# Reading a Binder Against SorB, One Substitution at a Time

How does a small helical protein hold on to a surface made mostly of loops? Such a site offers few deep pockets. It presents exposed backbone groups that want hydrogen-bonding partners, small greasy patches that want to be covered, and an occasional charge that wants an opposite.

The target is SorB, the cytochrome subunit of a bacterial sulfite dehydrogenase, a haem protein that carries electrons. The binder is a 76-residue minibinder. Every structure and outcome here is computed, not measured, so real experiments could tell a different story.

Target sequence: MYCRDFLRLLPLAFLFSTSHFVMADETSDFILGKKLFSSAIPPCGICHTLKDAGSEGAVGPILDELKPSQLRVVTALNNGIGAMPPFKGKLSPEEINAIAIYVSKASASN

Starting binder sequence: DPPRYSREELQALFMDVLYERHELGMELARRGGSSERAIRERRREERREIRREMREIMSQFSREEQEVLREFMRSL

Predicted structure:
């Protein structure tokens, strides 16, 4: 009876969990982006007003008025603009994308 | 005199001023309203205070460094 040897090999659920991006859906990116908006260094809210975040930064544009696309936010975070420092190398591409998803969605729904 | 600070160092100095002024402004925000008008008034006052502080320290920098700092202040 060789059925017991197959039961010791747990099913491909282990491989399934290693190959899945369950943690990378848009809801997860929104939550991560909102967290990073306040925890990045420097925090985005020091310079930006965004109602969903409760921030009132005076130096940068009001994000609720600008309503930037994800691409505009990614570009600004990578390269910086004037007094806004670049975040390339400080935040991963995934973290930058999460902030861009959060900012674009939160500013659009206001 | 030749500049003592790189653009990156001047940006960090500018960010420190922003940090300090914003922290003080948020303490005052607890007494104000959350209306768009109240927020815009606080934003204007914060920018004015940042400009005042920058003008007070501007003479500590070389002419070239002052031009970089003025560029940052135009982002206000």
């Amino acid at each position: 009876m060789y059925c017991r040897d197959f039961l010791r090999l747990l099913p491909l659920a282990f491989l399934f969990s290693t190959s899945h991006f369950v943690m990378a859906d848009e809801t997860s990116d929104f939550i991560l982006g909102k967290k990073l908006f306040s925890s990045a260094i420097p925090p985005c809210g020091i310079c930006h007003t965004l109602k969903d975040a409760g921030s009132e930064g005076a130096v940068g544009p009001i994000l609720d008025e600008l309503k930037p696309s994800q691409l505009r936010v990614v570009t600004a975070l990578n390269n910086g603009i004037g007094a806004m420092p670049p975040f390339k190398g400080k935040l991963s591409p995934e973290e930058i994308n999460a902030i861009a998803i959060y900012v674009s969605k939160a500013s659009a729904s206001n | 005199d030749p500049p003592r600070y790189s653009r990156e160092e001047l940006q960090a100095l500018f960010m420190d001023v922003l940090y300090e002024r914003h922290e003080l402004g948020m303490e005052l925000a607890r007494r104000g309203g959350s209306s768009e008008r109240a927020i815009r008034e606080r934003r204007r006052e914060e920018r004015r205070e940042i400009r005042r502080e920058m003008r007070e320290i501007m003479s500590q920098f070389s002419r070239e460094e002052q031009e970089v700092l003025r560029e940052f202040m135009r982002s206000l």

In the starting model, three binder stretches share the work. Helix 1 lays Q11, F14, M15, L18, Y19 and H22 across the target, from G82 and A83 to I46 and E56. Helix 2 brings R42, R43, E46 and R47 to the loop around E56 and A58. Near the end of the chain, F72 covers G82 and A83, and L76 rests on V59. This starting design is the first incumbent. Each variant below is compared with the incumbent of its moment, and replaces it only if predicted to bind better.

## 1. Positions 22 and 47

If H to F at position 22 is combined with R to K at position 47, does the binder become less sticky toward the target? Yes, much less sticky, by prediction, and the incumbent stays.

In the incumbent, binder H22 rests against target I46 and E56, while R47 covers A58 and hydrogen-bonds to its backbone. The variant yields no placement reliable enough to read new contacts from. Phenylalanine keeps an aromatic ring and lysine keeps a positive charge, so the old contacts do not explain so large a drop, nor which substitution matters more.

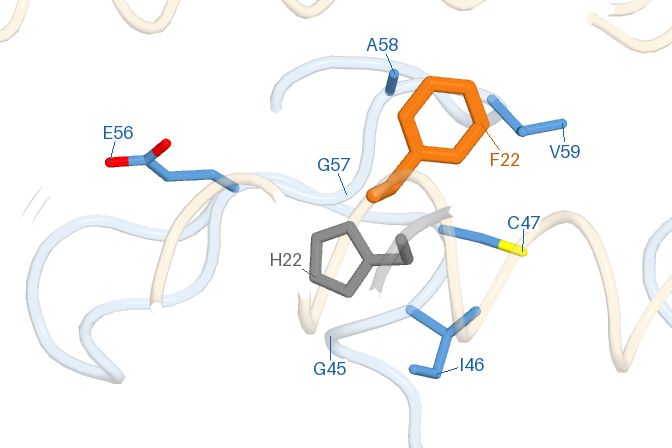
Close-up of H22F laid onto the earlier design's pose, with the old side chain gray, the new one orange, and target residues G45, I46, C47, E56, G57, A58 and V59 blue. Each close-up shows one of several predicted models, with close polar atoms joined by dashes; the text counts only contacts that most of the models share.

## 2. Positions 29 and 42

Does a variant with A to Y at position 29 and R to N at position 42 bind more tightly or more loosely than the incumbent? Far more loosely, the model predicts, so the incumbent holds.

Binder A29 only grazes target E56, but R42 forms a salt bridge with it. Asparagine has no charge to offer that acid, which may be part of the loss. The bulky tyrosine arrives at the same time, though, and the variant's own pose is too uncertain to divide the blame.

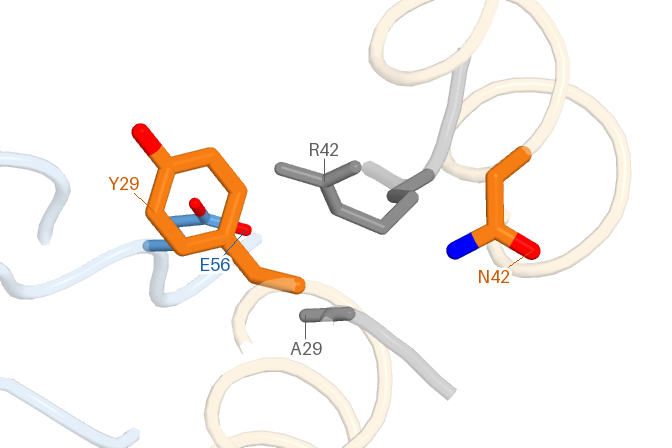
Close-up of A29Y and R42N laid onto the earlier design's pose, with target residue E56.

## 3. Position 47 alone

Is the variant with R to Q at position 47 a poorer binder than the incumbent? Yes, it is predicted to be plainly poorer, and the incumbent is kept.

The puzzle is that Q47 still covers target A58 and still hydrogen-bonds to its backbone, just as R47 did. The differences lie elsewhere: binder H22 loses E56, and R43 loses its hydrogen bond to the backbone of A58, while F14 and S75 gain contact with V59. Those losses may outweigh the gains, but position 47's own contacts do not account for the result.

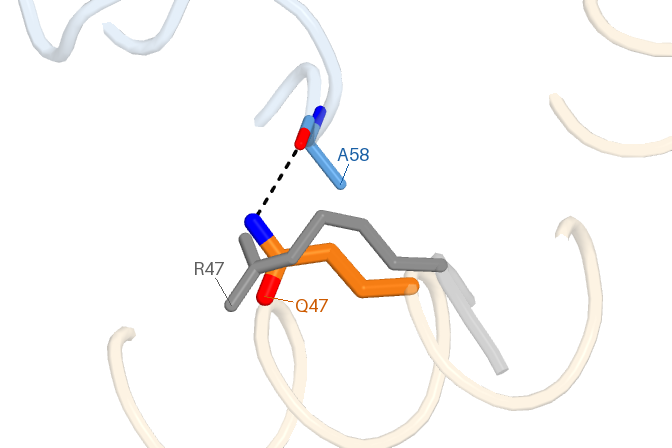
Close-up of R47Q with target residue A58.

## 4. Positions 22 and 42

Suppose someone swapped in H to G at position 22 and R to Y at position 42. Would that be an upgrade for binding? No, a large downgrade in the predictions, and the incumbent remains.

H22 touches target I46 and E56, and glycine has no side chain with which to do so. R42's salt bridge with E56 is also at stake, since tyrosine is uncharged. Either loss could plausibly hurt, but the two come together and the model offers no trustworthy pose for the variant.

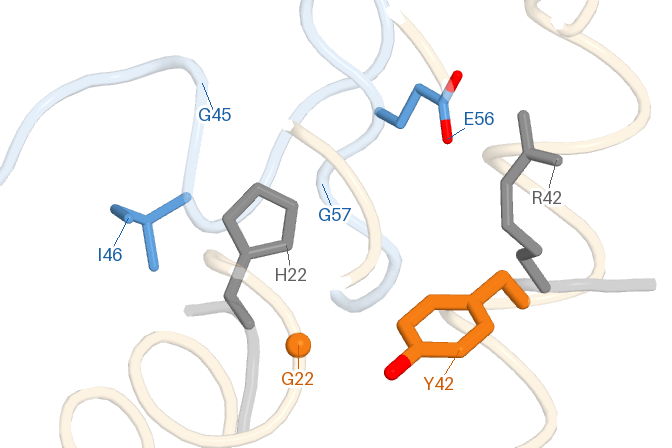
Close-up of H22G and R42Y laid onto the earlier design's pose, with target residues G45, I46, E56 and G57.

## 5. Positions 18, 22, 45 and 46

Take four substitutions at once: L to V at position 18, H to Y at position 22, E to R at position 45 and E to Q at position 46. Is the binder less sticky now? No, it is predicted to be stickier, and this variant becomes the incumbent.

Y22 reaches more of the target than H22 did, touching G45, I46, E56 and G57 and hydrogen-bonding to the backbone of E56. Q46 hydrogen-bonds to the backbone of E56 and A58, where E46 only rested on A58. V18 keeps V59 and adds I46, and R45, like E45, has no steady target contact. Removing the negative charge of E46 beside the target's acidic E56 may help, though the gain belongs to the set, not to any one member.

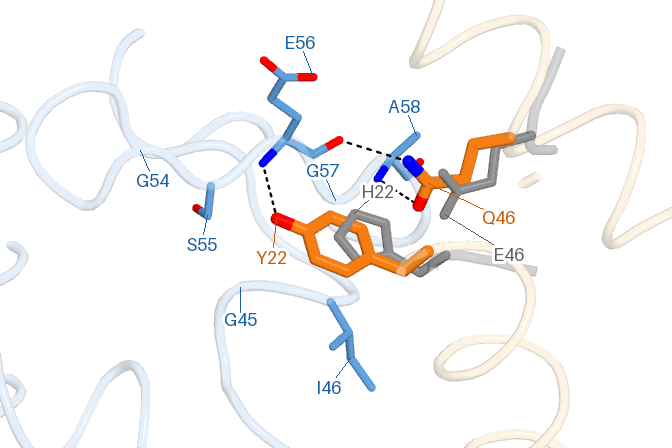
Close-up of H22Y and E46Q with target residues G45, I46, G54, S55, E56, G57 and A58.

## 6. Positions 22 and 26

With Y to S at position 22 and M to N at position 26, is binding tighter or looser than the incumbent's? Much looser, by the model's estimate, and Y22 and M26 stay.

Both new residues still find partners. S22 touches target I46 and hydrogen-bonds to its backbone, and N26 hydrogen-bonds to the backbone of E56. What disappears is Y22's broad cover of G45, E56 and G57. Serine is probably too small to replace it, although N26 could share the blame.

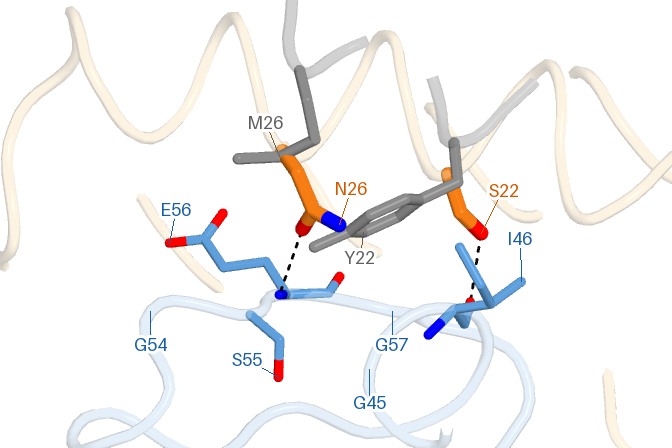
Close-up of Y22S and M26N with target residues G45, I46, G54, S55, E56 and G57.

## 7. Positions 22, 50, 71 and 75

Is the incumbent weakened by Y to R at position 22, I to L at position 50, E to D at position 71 and S to E at position 75? Yes, this is a far poorer binder in the predictions, and it is set aside.

Two of the replaced residues matter visibly in the incumbent: Y22, with its wide contact, and S75, which hydrogen-bonds to the backbone of target V59. I50 and E71 merely brush V59 and G82. Arginine lacks tyrosine's aromatic ring, a possible factor, but four simultaneous changes and an unreliable pose leave the cause open.

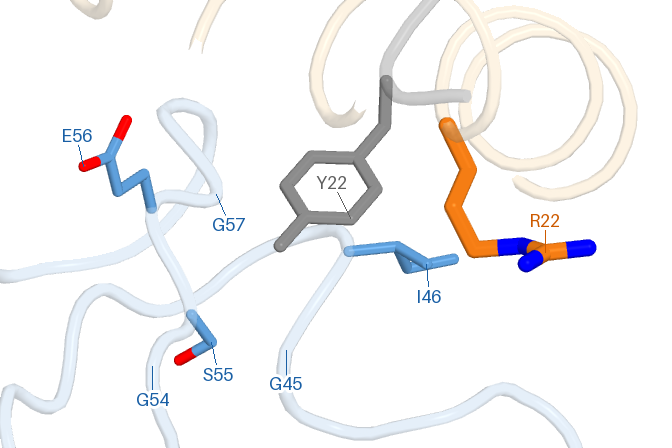
Close-up of Y22R with target residues G45, I46, G54, S55, E56 and G57.

## 8. Positions 14 and 71

Suppose someone swapped in F to M at position 14 and E to T at position 71. Would binding improve? No, it is predicted to fall sharply, and the incumbent is unchanged.

Binder F14 covers target V59 and A83, whereas M14 keeps no steady contact with the target. E71 had only a glancing touch on G82, and T71 has nothing steady either. Since most of the lost contact is at position 14, the missing aromatic ring is the likelier problem, but the pairing prevents a firm verdict.

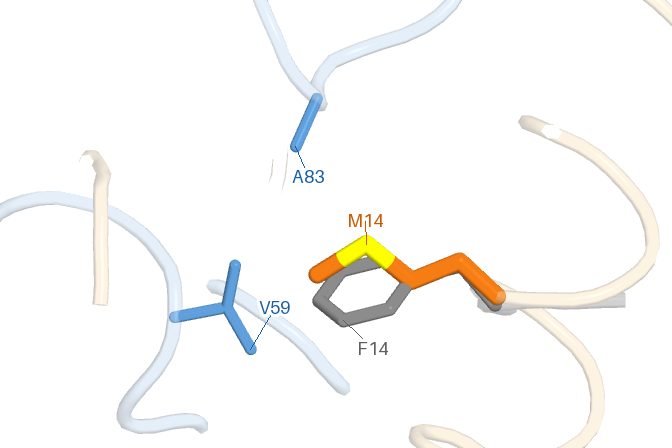
Close-up of F14M with target residues V59 and A83.

## 9. Positions 11, 36, 43 and 47

Now try Q to M at position 11, E to D at position 36, R to L at position 43 and R to S at position 47. Does the binder lose stickiness? Yes, a great deal of it, according to the model, and the incumbent carries on.

Q11 hydrogen-bonds to the backbone of target G82 and A83 and rests on P85. E36 pairs with target K51, R43 hydrogen-bonds to T49 and covers A58 and I62, and R47 covers A58. Methionine and leucine cannot make the side-chain hydrogen bonds of the residues they replace, which may contribute. No confident pose shows what survives.

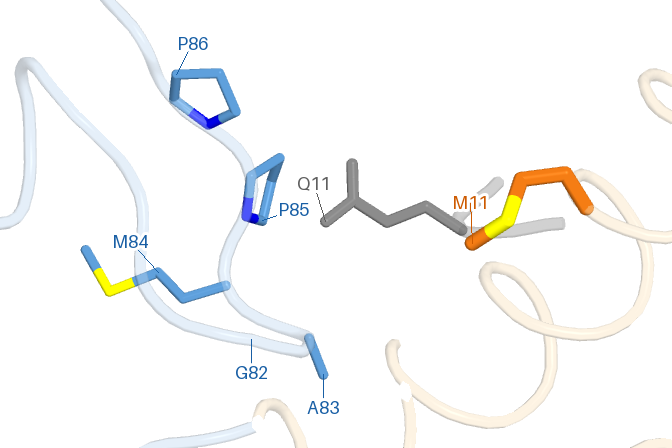
Close-up of Q11M laid onto the earlier design's pose, with target residues G82, A83, M84, P85 and P86.

## 10. Position 26 alone

Does M to K at position 26 make binding tighter or looser than the incumbent's? Neither: the two are predicted to bind about equally well, and the incumbent keeps M26.

M26 rests against target E56, and K26 has no steady contact at all. Opposite charges might have been expected to attract here, yet no stable pairing appears. The M26 contact seems to contribute little to the computed binding.

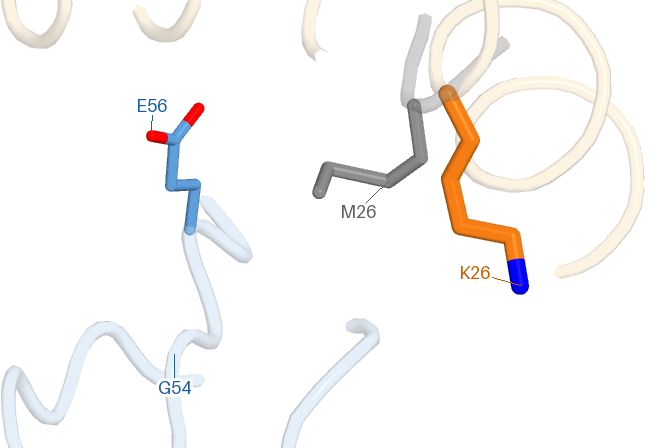
Close-up of M26K with target residues G54 and E56.

## 11. Positions 42 and 43

Is a variant with R to I at position 42 and R to L at position 43 a poorer binder than the incumbent? Yes, far poorer by prediction, and both arginines stay.

R42 forms a salt bridge with target E56. R43 hydrogen-bonds to T49 and covers A58 and I62. Isoleucine and leucine are greasy and uncharged, so they cannot replace the polar part of this work, a reasonable explanation for the drop. The variant's placement is unclear, and the two effects cannot be separated.

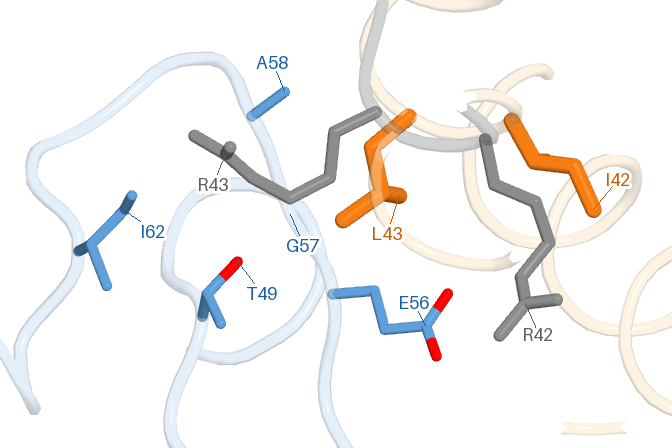
Close-up of R43L and R42I laid onto the earlier design's pose, with target residues T49, E56, G57, A58 and I62.

## 12. Positions 19 and 39

Suppose someone swapped in Y to A at position 19 and I to K at position 39. Would that be an upgrade? Yes, a predicted upgrade, and the variant takes over as incumbent.

The contacts hardly advertise it. Y19 covered target P43 and I46, while A19 just grazes I46. K39 touches E56 more lightly than I39 did, and R43 loses T49 and I62. S75 does gain contact with V59. A positive lysine near acidic E56 may be more favorable than a greasy isoleucine, but the contacts alone do not explain the gain, and the pair is untested separately.

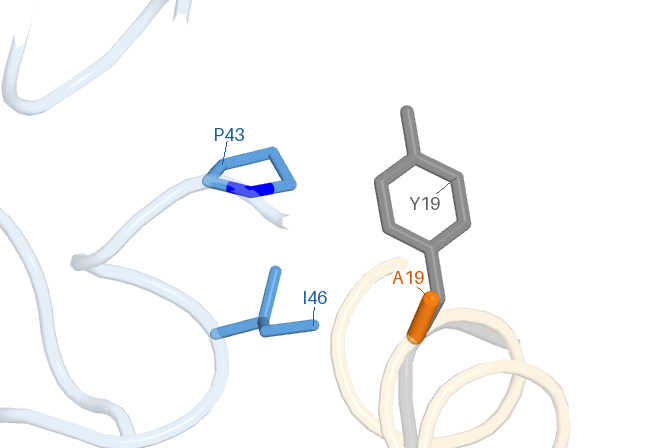
Close-up of Y19A with target residues P43 and I46.

## 13. Position 25 alone

With G to S at position 25, does the binder become less sticky? No, stickier again in the predictions, and S25 joins the incumbent.

Neither G25 nor S25 has a steady contact with the target, so the interface offers no direct explanation. Glycine is the more flexible residue within a helix, so serine may help the binder hold its shape.

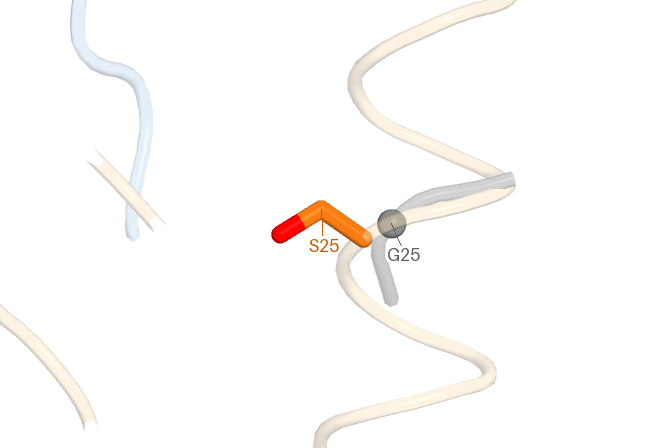
Close-up of G25S, where no target residue is close enough to be drawn.

## 14. Positions 18, 29, 46 and 71

How does the incumbent compare with a variant carrying V to P at position 18, A to G at position 29, Q to N at position 46 and E to F at position 71? The variant is predicted to bind far more loosely, and the incumbent stands.

V18 covers target I46 and V59, and Q46 hydrogen-bonds to the backbone of E56 and A58. A29 and E71 make only light contact. Proline commonly disrupts helices, and position 18 lies within helix 1, so it is a strong suspect. The other three changes cannot be cleared, as the pose is unreliable.

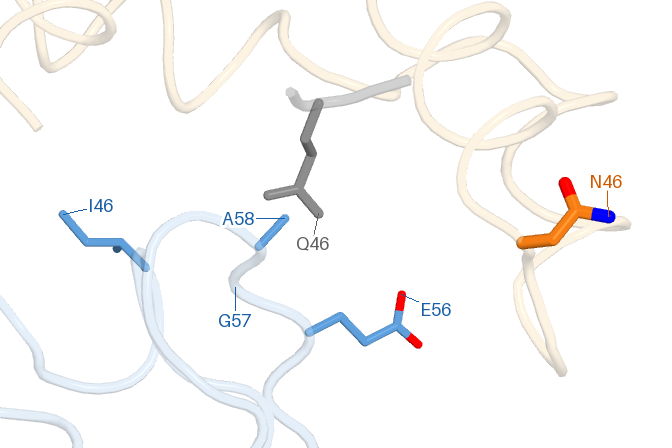
Close-up of Q46N laid onto the earlier design's pose, with target residues I46, E56, G57 and A58.

## 15. Position 46 alone

Is Q to K at position 46, by itself, a step down? Yes, a large one in the model's view, and Q46 remains.

K46 still hydrogen-bonds to the backbone of target E56 and still rests on A58, but the hydrogen bond to A58's backbone is gone. Further off, F14 loses V59 and S75 loses its hydrogen bond to V59's backbone. Glutamine's neutral amide seems to suit this spot better than a charged amine, even with acidic E56 nearby.

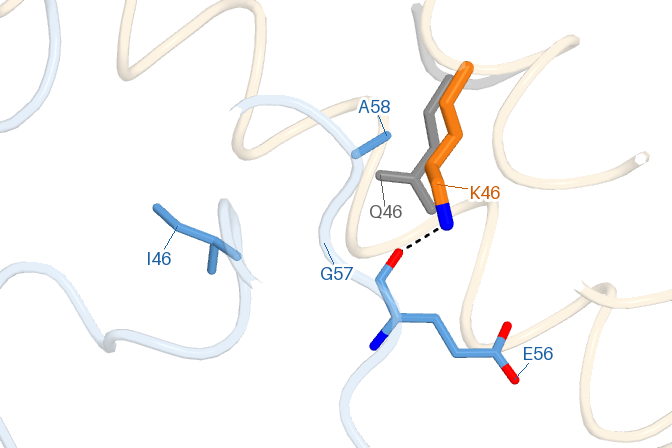
Close-up of Q46K with target residues I46, E56, G57 and A58.

## 16. Positions 43 and 71

Would R to K at position 43 with E to V at position 71 be an upgrade? No, a steep downgrade by prediction, and the incumbent is retained.

R43 now lies against target E56 and A58, while E71 barely meets G82. Lysine keeps the positive charge but lacks arginine's broad, flat end group, which may matter here. Valine also removes a negative charge at position 71, and without a dependable pose the two remain tangled.

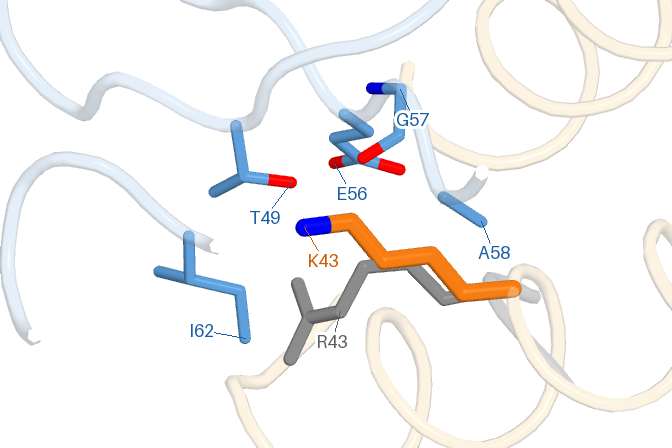
Close-up of R43K laid onto the earlier design's pose, with target residues T49, E56, G57, A58 and I62.

## 17. Positions 11, 39, 50 and 71

Finally, combine Q to Y at position 11, K to I at position 39, I to Y at position 50 and E to T at position 71. Is the binder less sticky? Yes, much less, the model predicts, and the incumbent is kept.

Q11 hydrogen-bonds to the backbone of target G82 and A83 and rests on P85, and K39 touches E56. I50 and E71 only skim V59 and G82. Tyrosine is much bulkier than glutamine and may fit poorly at position 11, but no clear pose confirms this and three other changes accompany it.

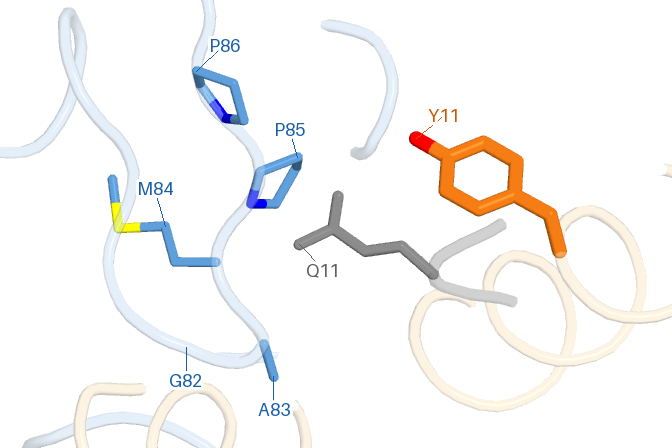
Close-up of Q11Y laid onto the earlier design's pose, with target residues G82, A83, M84, P85 and P86.

## What this target wants from a binder

The best design overall is the variant that added S25. It carries V18, A19, Y22, S25, K39, R45 and Q46, and is predicted to bind far better than the starting design.

Final binder sequence: DPPRYSREELQALFMDVVAERYELSMELARRGGSSERAKRERRRRQRREIRREMREIMSQFSREEQEVLREFMRSL

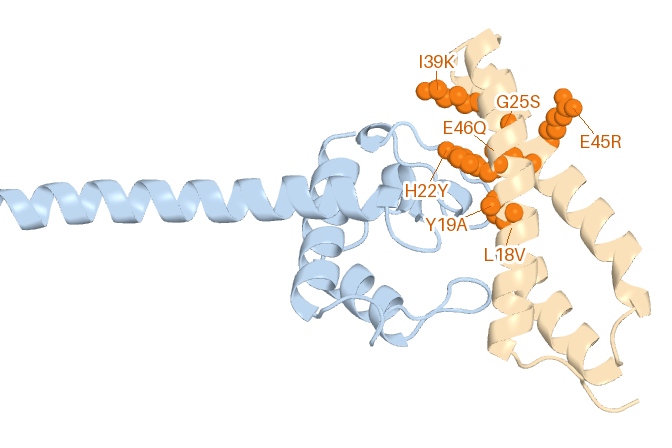
The whole final complex, with the target pale blue, the binder pale orange, and the side chains that differ from the start as orange spheres.

The predictions favor side chains that serve the loop backbone. Position 46 gives the clearest lesson: glutamine reaches the backbone of target E56 and A58, and lysine alone costs a great deal. Position 11 appears to want glutamine for the backbone of G82 and A83; methionine and tyrosine both accompany large losses, though never alone.

They also favor aromatic cover. Y22 spans G45, I46, E56 and G57, and F14 covers V59 and A83. Smaller or non-aromatic replacements at these positions coincide with sharp drops, always in company. V18 suits the greasy patch of I46 and V59, where proline looks risky.

Around acidic E56, arginine at positions 42 and 43 is the safest choice. Every replacement tried there arrives with a large loss, even lysine at 43, but none is tested alone. Arginine at 47 has firmer support, since glutamine alone is plainly worse. Positive charge is not a universal remedy, however: lysine changes little at 26 and hurts at 46.

Last, contact is not everything. S25 helps without touching the target, and A19 with K39 helps while touching it less. What the predictions favor is keeping the polar and aromatic anchors, avoiding several changes to them at once, and testing substitutions singly wherever the cause is still in doubt.